User: How does this starting antibody Fv sit on the nucleoid-associated protein MBIO_0769, from the Terrabacteria group?

Starting design: VH: EVQLVESGGGLVQPGGSLRLSCAASGFKGIILMMNWVRQAPGKGLEWVGQIDIASDGGTTHYAESVKGRFTISRDDSKNSLYLQMNSLKTEDTAVYYCARENFKTGDFDYWGQGTTVTVSS VL: DIVMTQTPLSLSVTPGQPASISCKSSQSLLKRNGGAYLNWVLQKPGQSPQRLIYEASTRASGVPDRFSGSGSGTDFTLKISRVEAEDVGVYYCMQSKDLYTFGQGTKLEIK

Target: MMDQAMLRKMQKLQQEVQEKTEQFMEETFKLEKHGIEVTAKGSKKIVSVKIKDSILLDPDDAETLEDLLSLVINELFDTIDEEQEKLMPAMPGLGGLGF

The two are predicted to dock like this:
Amino acid sequence: MMDQAMLRKMQKLQQEVQEKTEQFMEETFKLEKHGIEVTAKGSKKIVSVKIKDSILLDPDDAETLEDLLSLVINELFDTIDEEQEKLMPAMPGLGGLGF
Amino acid sequence: EVQLVESGGGLVQPGGSLRLSCAASGFKGIILMMNWVRQAPGKGLEWVGQIDIASDGGTTHYAESVKGRFTISRDDSKNSLYLQMNSLKTEDTAVYYCARENFKTGDFDYWGQGTTVTVSS
Amino acid sequence: DIVMTQTPLSLSVTPGQPASISCKSSQSLLKRNGGAYLNWVLQKPGQSPQRLIYEASTRASGVPDRFSGSGSGTDFTLKISRVEAEDVGVYYCMQSKDLYTFGQGTKLEIK
């Protein structure tokens, strides 16, 4: 059974995590690799994709560019997930709140 | 037919220089990351260095044993990769292979036949 | 640097018998998506190296299903269920997580 002081502490922690999560969703993350630059928000909304090396622009081989874009975008999204995991406090049970 | 062909190997004295070439043919589309791997006589494989595509001729990385002495470059108009080896040592004696990196898996999916470098006085 | 250690360094096998090669890495090679940065390369006598297994367990094109790779984290194994004469050569494990490092190689011979 949780006493009143513990309940207030849990409610404040939940609000702080939500506020940090909302700020995180608007942060900008960037990855430049293999001649491609991708910029996305923490929400994983893509802000820009730039093809910085014209060697990637081959009308007879679009598949290489398509696959490379997927690779770089997914790597950026993995980085975003890793950074979002750092927002979680060490207290048990917070992950079970479904944020 | 997909091929990687190394050339430029030979006999050179310690302290000398040599430039190896790797010509790629038969690949569909561009070649992204390329690597050099060497094998000393009777020994195992040793990674030497890597080059990626980039606006100024590619980002490079080198094994510590060759850093500062070896330089990797590329000429995409000729589908060619180069290894400039300076200040050569007897320990650099090896068969040198070029290898194409598969950007999806990160390993090497094509290897050349190798070219032999002998550093001896 | 990630150090790769293979055992054994030499293996002599009667045709038709299984073979097993161990590879250990000094750091975890686990990928975020469930694969691994661990690859196997075969060099047959007098030939260039060739792709054998990538992502720990995926056979390269043309590699018979008697070859299998397994393992996770730091411990990996290459198995050949029934060794054939054409399998002779040197087997290398290679990490692809932080640039590249090869194991010492395991020479497979037919007894």

Advisor: All structures and binding outcomes here are computed predictions, not measurements. Numbering is sequential along each chain.

VH makes most of the contacts. In CDR-H1, I30 rests against target I55 and L56, L32 against target L68, and M33 against target H34. In CDR-H2, D52 hydrogen-bonds to that histidine, while I53 meets target H34 and L56. Framework D76 touches target I55. In CDR-H3, F103 covers target D67 and L68, and K104 forms a salt bridge with D67. VL R32, in CDR-L1, lies against target D78 and pairs with E85.

User: Is the variant with VH K28V, L32Y and F103Y a gain or a loss for binding?

Advisor: A large predicted loss. VH K28 has no stable contact to lose, but L32 and F103 both meet target L68, where tyrosines might be too bulky or polar. No reliable pose emerges to confirm this or single out one change.

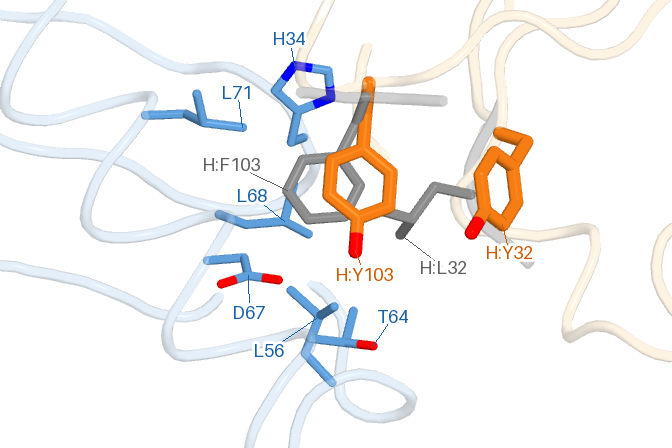
VH F103Y and L32Y are shown near target H34, D67 and L68, with old side chains gray, new ones orange and target residues blue. Here and below, any dashes link polar atoms that lie close in one sampled model; the text counts only contacts that most of the models share.

User: VH L32V: good idea or bad idea?

Advisor: Good idea; predicted affinity rises, and the change is carried forward. Valine keeps the contact with target L68 and adds H34, while VH I30 gains target D61 and T64. The shorter hydrophobic side chain may let CDR-H1 settle closer.

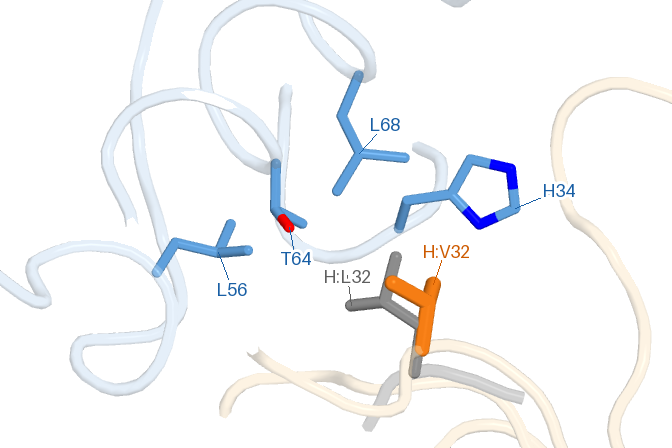
VH L32V is shown with target H34, L56, T64 and L68.

User: What would you anticipate from VH V32Y?

Advisor: A steep predicted decline from the best design so far. Tyrosine loses valine's contacts with target H34 and L68, and the pose shifts. VH K28 now reaches target I55 and forms salt bridges with D58 and D61, but VH I30 loses target L56 and D61. The ring probably needs more room than this spot offers.

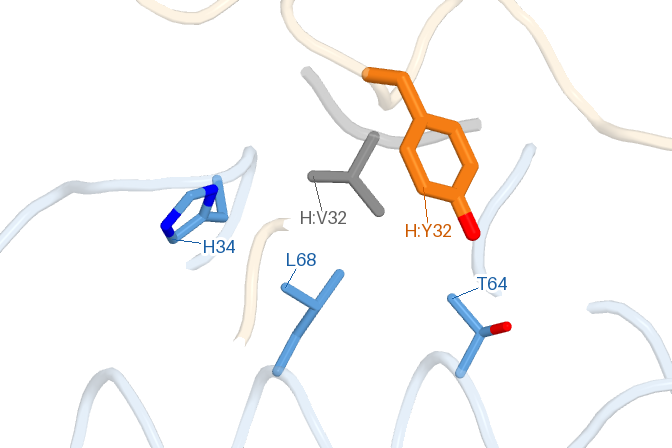
VH V32Y appears beside target H34, T64 and L68.

User: Is VH I53Q and A54N with VL N33T a gain or a loss?

Advisor: A large loss, as modelled. VH Q53 trades isoleucine's packing against target H34, I55 and L56 for contact with D53 and a backbone hydrogen bond to G35. VH N54 loses alanine's backbone bond to target D53, VL T33 drops a faint contact with target D78, and VH I30 loses target L56 and D61. Lost hydrophobic packing is a plausible cause, though the changes are not separated.

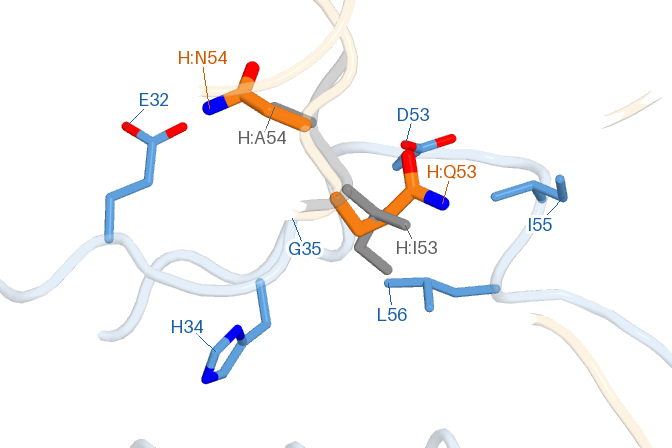
VH I53Q and A54N are shown among target E32, H34, G35, D53, I55 and L56.

User: VH I53H alone: good idea or bad?

Advisor: Bad idea; predicted binding drops sharply. Histidine leaves target H34, I55 and L56 and only grazes D53, while VH I30 again loses target L56 and D61. A polar ring seems a poor substitute for isoleucine on this largely hydrophobic patch.

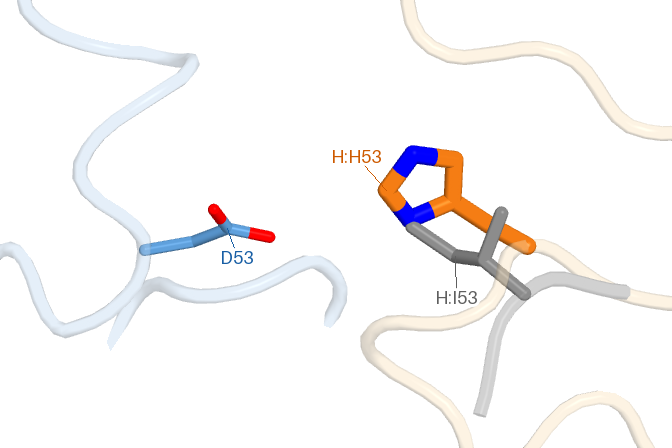
VH I53H is shown near target D53, with the old binder laid onto the new pose.

User: What would you expect from VL R32Y?

Advisor: Essentially no change in predicted binding, so arginine stays. Tyrosine swaps the salt bridge with target E85 for a hydrogen bond and lies along the helix at D78, D81, E82 and E85. VH I30 also loses its packing against target D61. Tyrosine's broader contact may offset the missing charge.

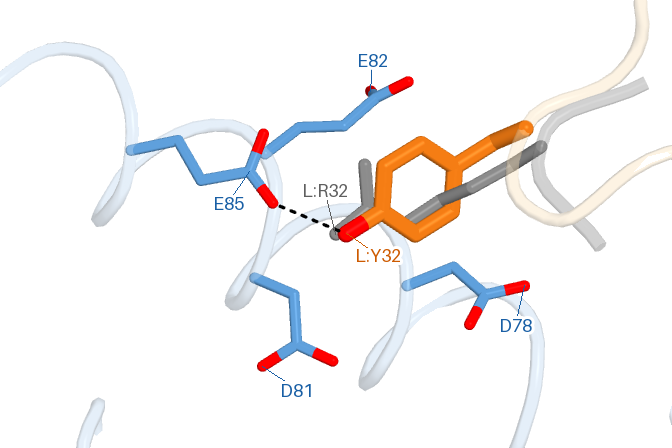
VL R32Y is shown with target D78, D81, E82 and E85.

User: Do VH D52Y and I53E with VL R32E make a gain or a loss?

Advisor: A heavy predicted loss, with no dependable pose. The changes replace a hydrogen-bond partner of target H34, put a charge where isoleucine meets target I55 and L56, and reverse the charge facing target E85. Any of these could hurt.

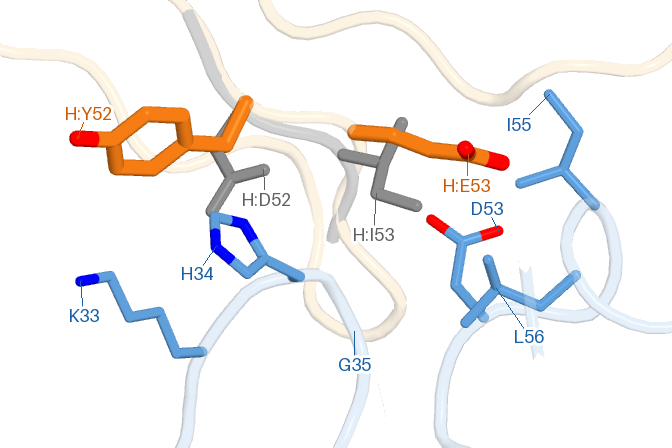
VH I53E and D52Y are laid onto the earlier design's pose near target H34, D53, I55 and L56.

User: VL S96T: good idea or bad?

Advisor: Neither, really; predicted binding holds steady, and serine stays. Neither residue at this CDR-L3 position keeps a target contact. Elsewhere, VH I53 gains a backbone hydrogen bond with target G35 and VH S55 meets target K52, without evident benefit.

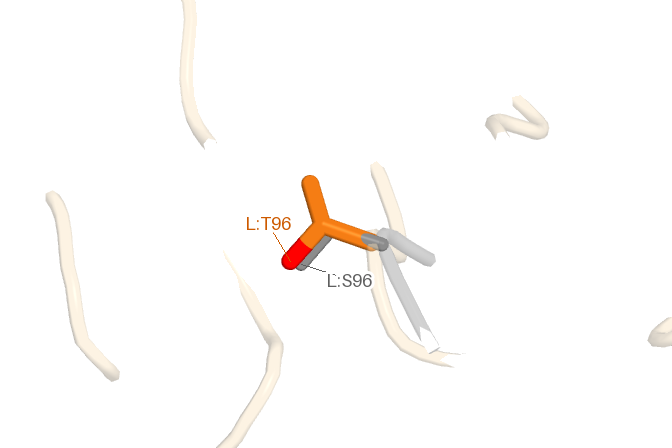
VL S96T is shown with no target residue close enough to draw.

User: What would you anticipate from VH I30P with VL N33H and T58N?

Advisor: About the same predicted binding, so none is kept. Proline holds target I55 and T64 but loses L56 and D61, including the backbone hydrogen bond. VL H33 turns a faint contact with target D78 into packing and a hydrogen bond, while VL position 58 stays off the interface. VH I53 adds contacts with target G35 and D53, but VH D76 nears the like-charged D53. Gains and losses may cancel.

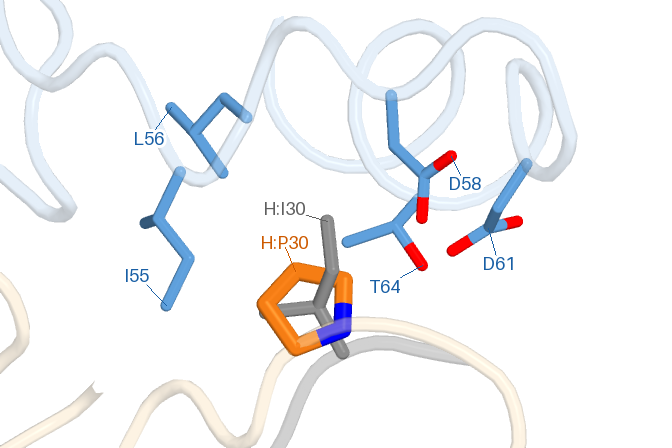
VH I30P appears with target I55, L56, D58, D61 and T64.

User: Is VH I53S and S55R with VL R32H a gain or a loss?

Advisor: A large computed loss, and the pose is uncertain. Serine may be too small to cover target H34, I55 and L56 as isoleucine does. VH R55 could repel target K52, which the old serine brushes, and mostly neutral VL H32 is unlikely to keep the salt bridge with target E85.

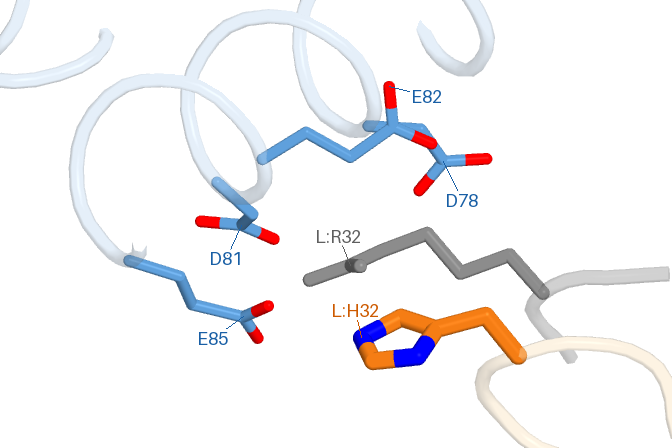
VL R32H is shown beside target D78, D81, E82 and E85.

User: VL L30D: good idea or bad?

Advisor: Neither; modelled binding stays level, and leucine remains. Neither side chain makes a lasting target contact, which may be why this CDR-L1 position tolerates a new charge.

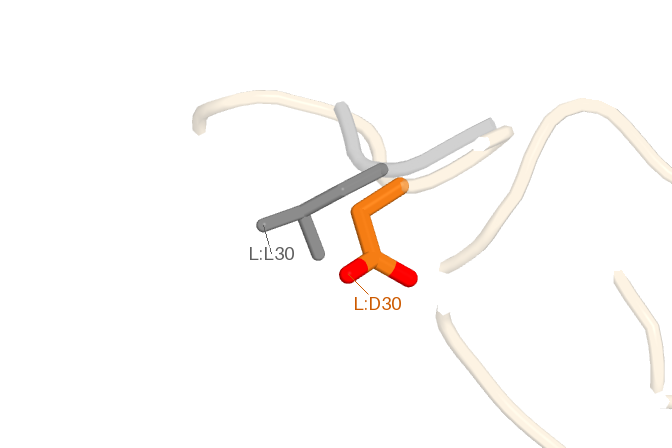
VL L30D appears with no target residue within drawing range.

User: What would you expect from VH I30W, V32H and K104H?

Advisor: A severe predicted decline, without a trustworthy pose. Rings could crowd the places where VH I30 meets target I55 and L56 and VH V32 meets target H34 and L68. Losing the lysine probably also costs the salt bridge with target D67. Their separate effects are unknown.

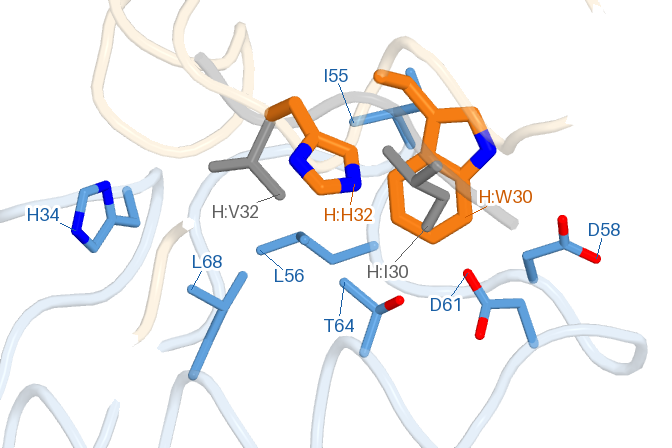
VH I30W and V32H are laid onto the earlier design's pose near target H34, I55, L56, D61 and L68.

User: Are VH I30S, M33Y and S55W a gain or a loss together?

Advisor: A large predicted loss. Serine removes hydrophobic bulk facing target I55 and L56, tyrosine replaces flexible methionine against target H34, and tryptophan goes where serine only skims target K52 and D53. Lost packing and crowding are both possible, but there is no reliable pose to check.

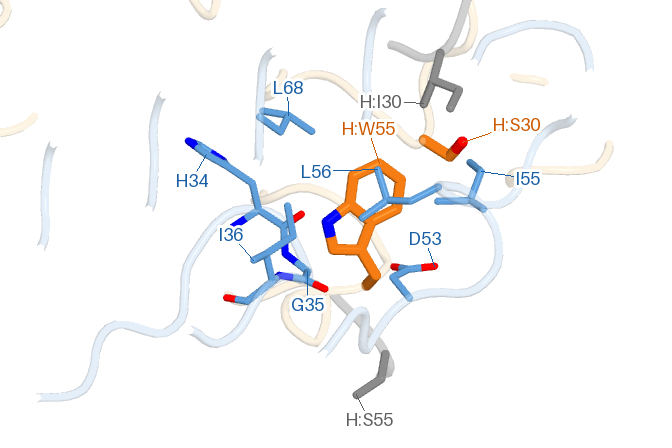
VH S55W and I30S are laid onto the earlier design's pose near target H34, G35, D53, I55 and L56.

User: VH I53Y: good idea or bad?

Advisor: Bad idea; predicted binding drops, though less than with histidine. Tyrosine gives up packing against target H34, I55 and L56 for glancing contacts with D53 and I55. VH A54 loses its backbone bond to target D53, and VH D76 loses target I55. The patch appears to favor isoleucine's branched shape over a flat ring.

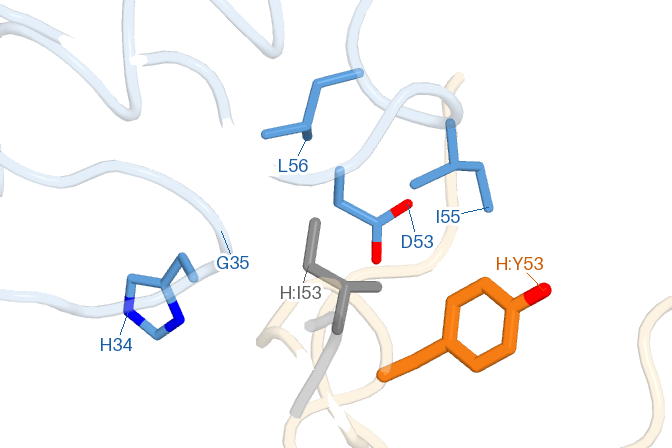
VH I53Y is shown with target H34, G35, D53, I55 and L56.

User: What would you anticipate from VH A54G?

Advisor: A predicted improvement, so it joins VH V32 in the best design so far. Alanine and glycine make the same backbone hydrogen bond to target D53, so the contacts do not explain the gain. Glycine's backbone freedom might ease the shape of CDR-H2.

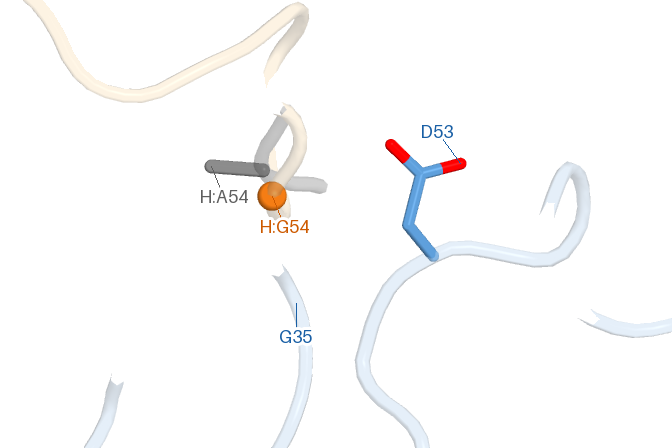
VH A54G appears beside target G35 and D53.

User: Is the variant with VH I30N, D52Q and I53K a gain or a loss?

Advisor: A large computed loss, with no convincing pose. Both isoleucines facing target I55 and L56 give way to polar or charged residues, and the aspartate bonded to target H34 becomes longer and neutral. Several central contacts probably suffer together.

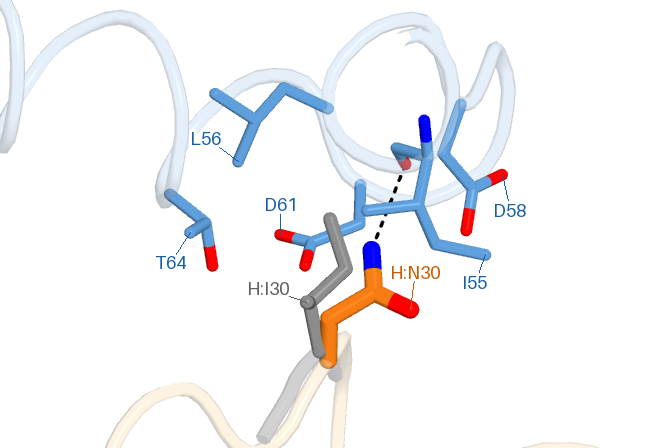
VH I30N is shown with target I55, L56, D58, D61 and T64.

User: VH G29R, M33L and S55D: good idea or bad?

Advisor: Good idea; predicted affinity rises, and all three are kept. Where glycine hardly reaches target D61, VH R29 forms salt bridges with target D61, E63 and D67 and hydrogen-bonds to T64. VH L33 rests against target H34 as methionine does. VH D55 turns serine's light touch on target K52 into packing, a salt bridge and a backbone hydrogen bond, though it sits near the like-charged target E32. VH I30 loses target L56. Better charge pairing plausibly outweighs these costs, but no single change can take the credit.

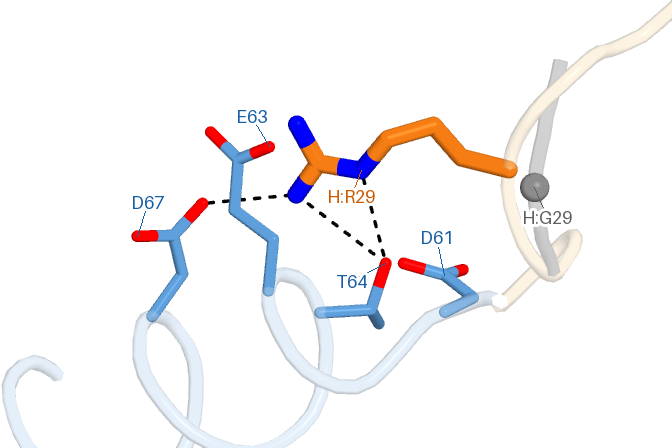
VH G29R is shown with target D61, E63, T64 and D67.

User: Which design is best overall?

Advisor: The one carrying VH G29R, L32V, M33L, A54G and S55D, with VL unchanged. It is predicted to bind far better than the start, with a confidently modelled interface.

Its sequences: VH: EVQLVESGGGLVQPGGSLRLSCAASGFKRIIVLMNWVRQAPGKGLEWVGQIDIGDDGGTTHYAESVKGRFTISRDDSKNSLYLQMNSLKTEDTAVYYCARENFKTGDFDYWGQGTTVTVSS VL: DIVMTQTPLSLSVTPGQPASISCKSSQSLLKRNGGAYLNWVLQKPGQSPQRLIYEASTRASGVPDRFSGSGSGTDFTLKISRVEAEDVGVYYCMQSKDLYTFGQGTKLEIK

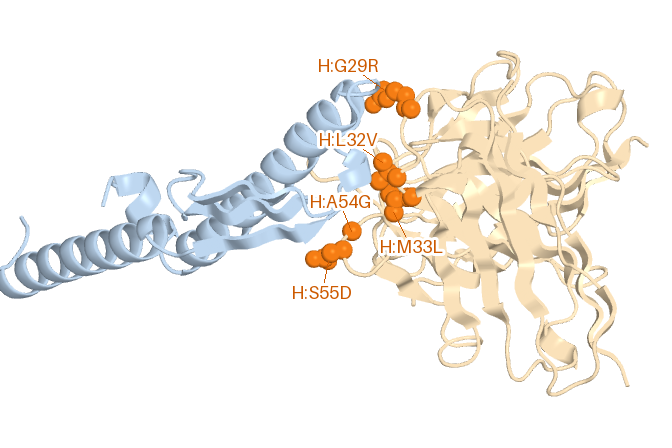
The whole final complex shows the target in pale blue and the binder in pale orange, with side chains that differ from the start as orange spheres.

User: What does this target want from a binder?

Advisor: The predictions favor compact hydrophobic side chains around target H34, I55, L56 and L68. The clearest preferences are valine at VH 32 and isoleucine at VH 53, with glycine beside it at VH 54. VH I30, L33 and F103 complete the packing, and VH D52 hydrogen-bonds to target H34, though these positions change only in combinations.

Around that center, the models favor complementary charges: VH R29 and K104 toward the acidic stretch of target D61, E63 and D67, and VH D55 toward target K52. VL R32 pairs with target E82 and E85, although tyrosine serves about equally well.

The predictions argue against tyrosine at VH 32, rings at VH 53 and, less certainly, other polar or charged residues there. They also disfavor adding bulk or polarity at several central positions at once.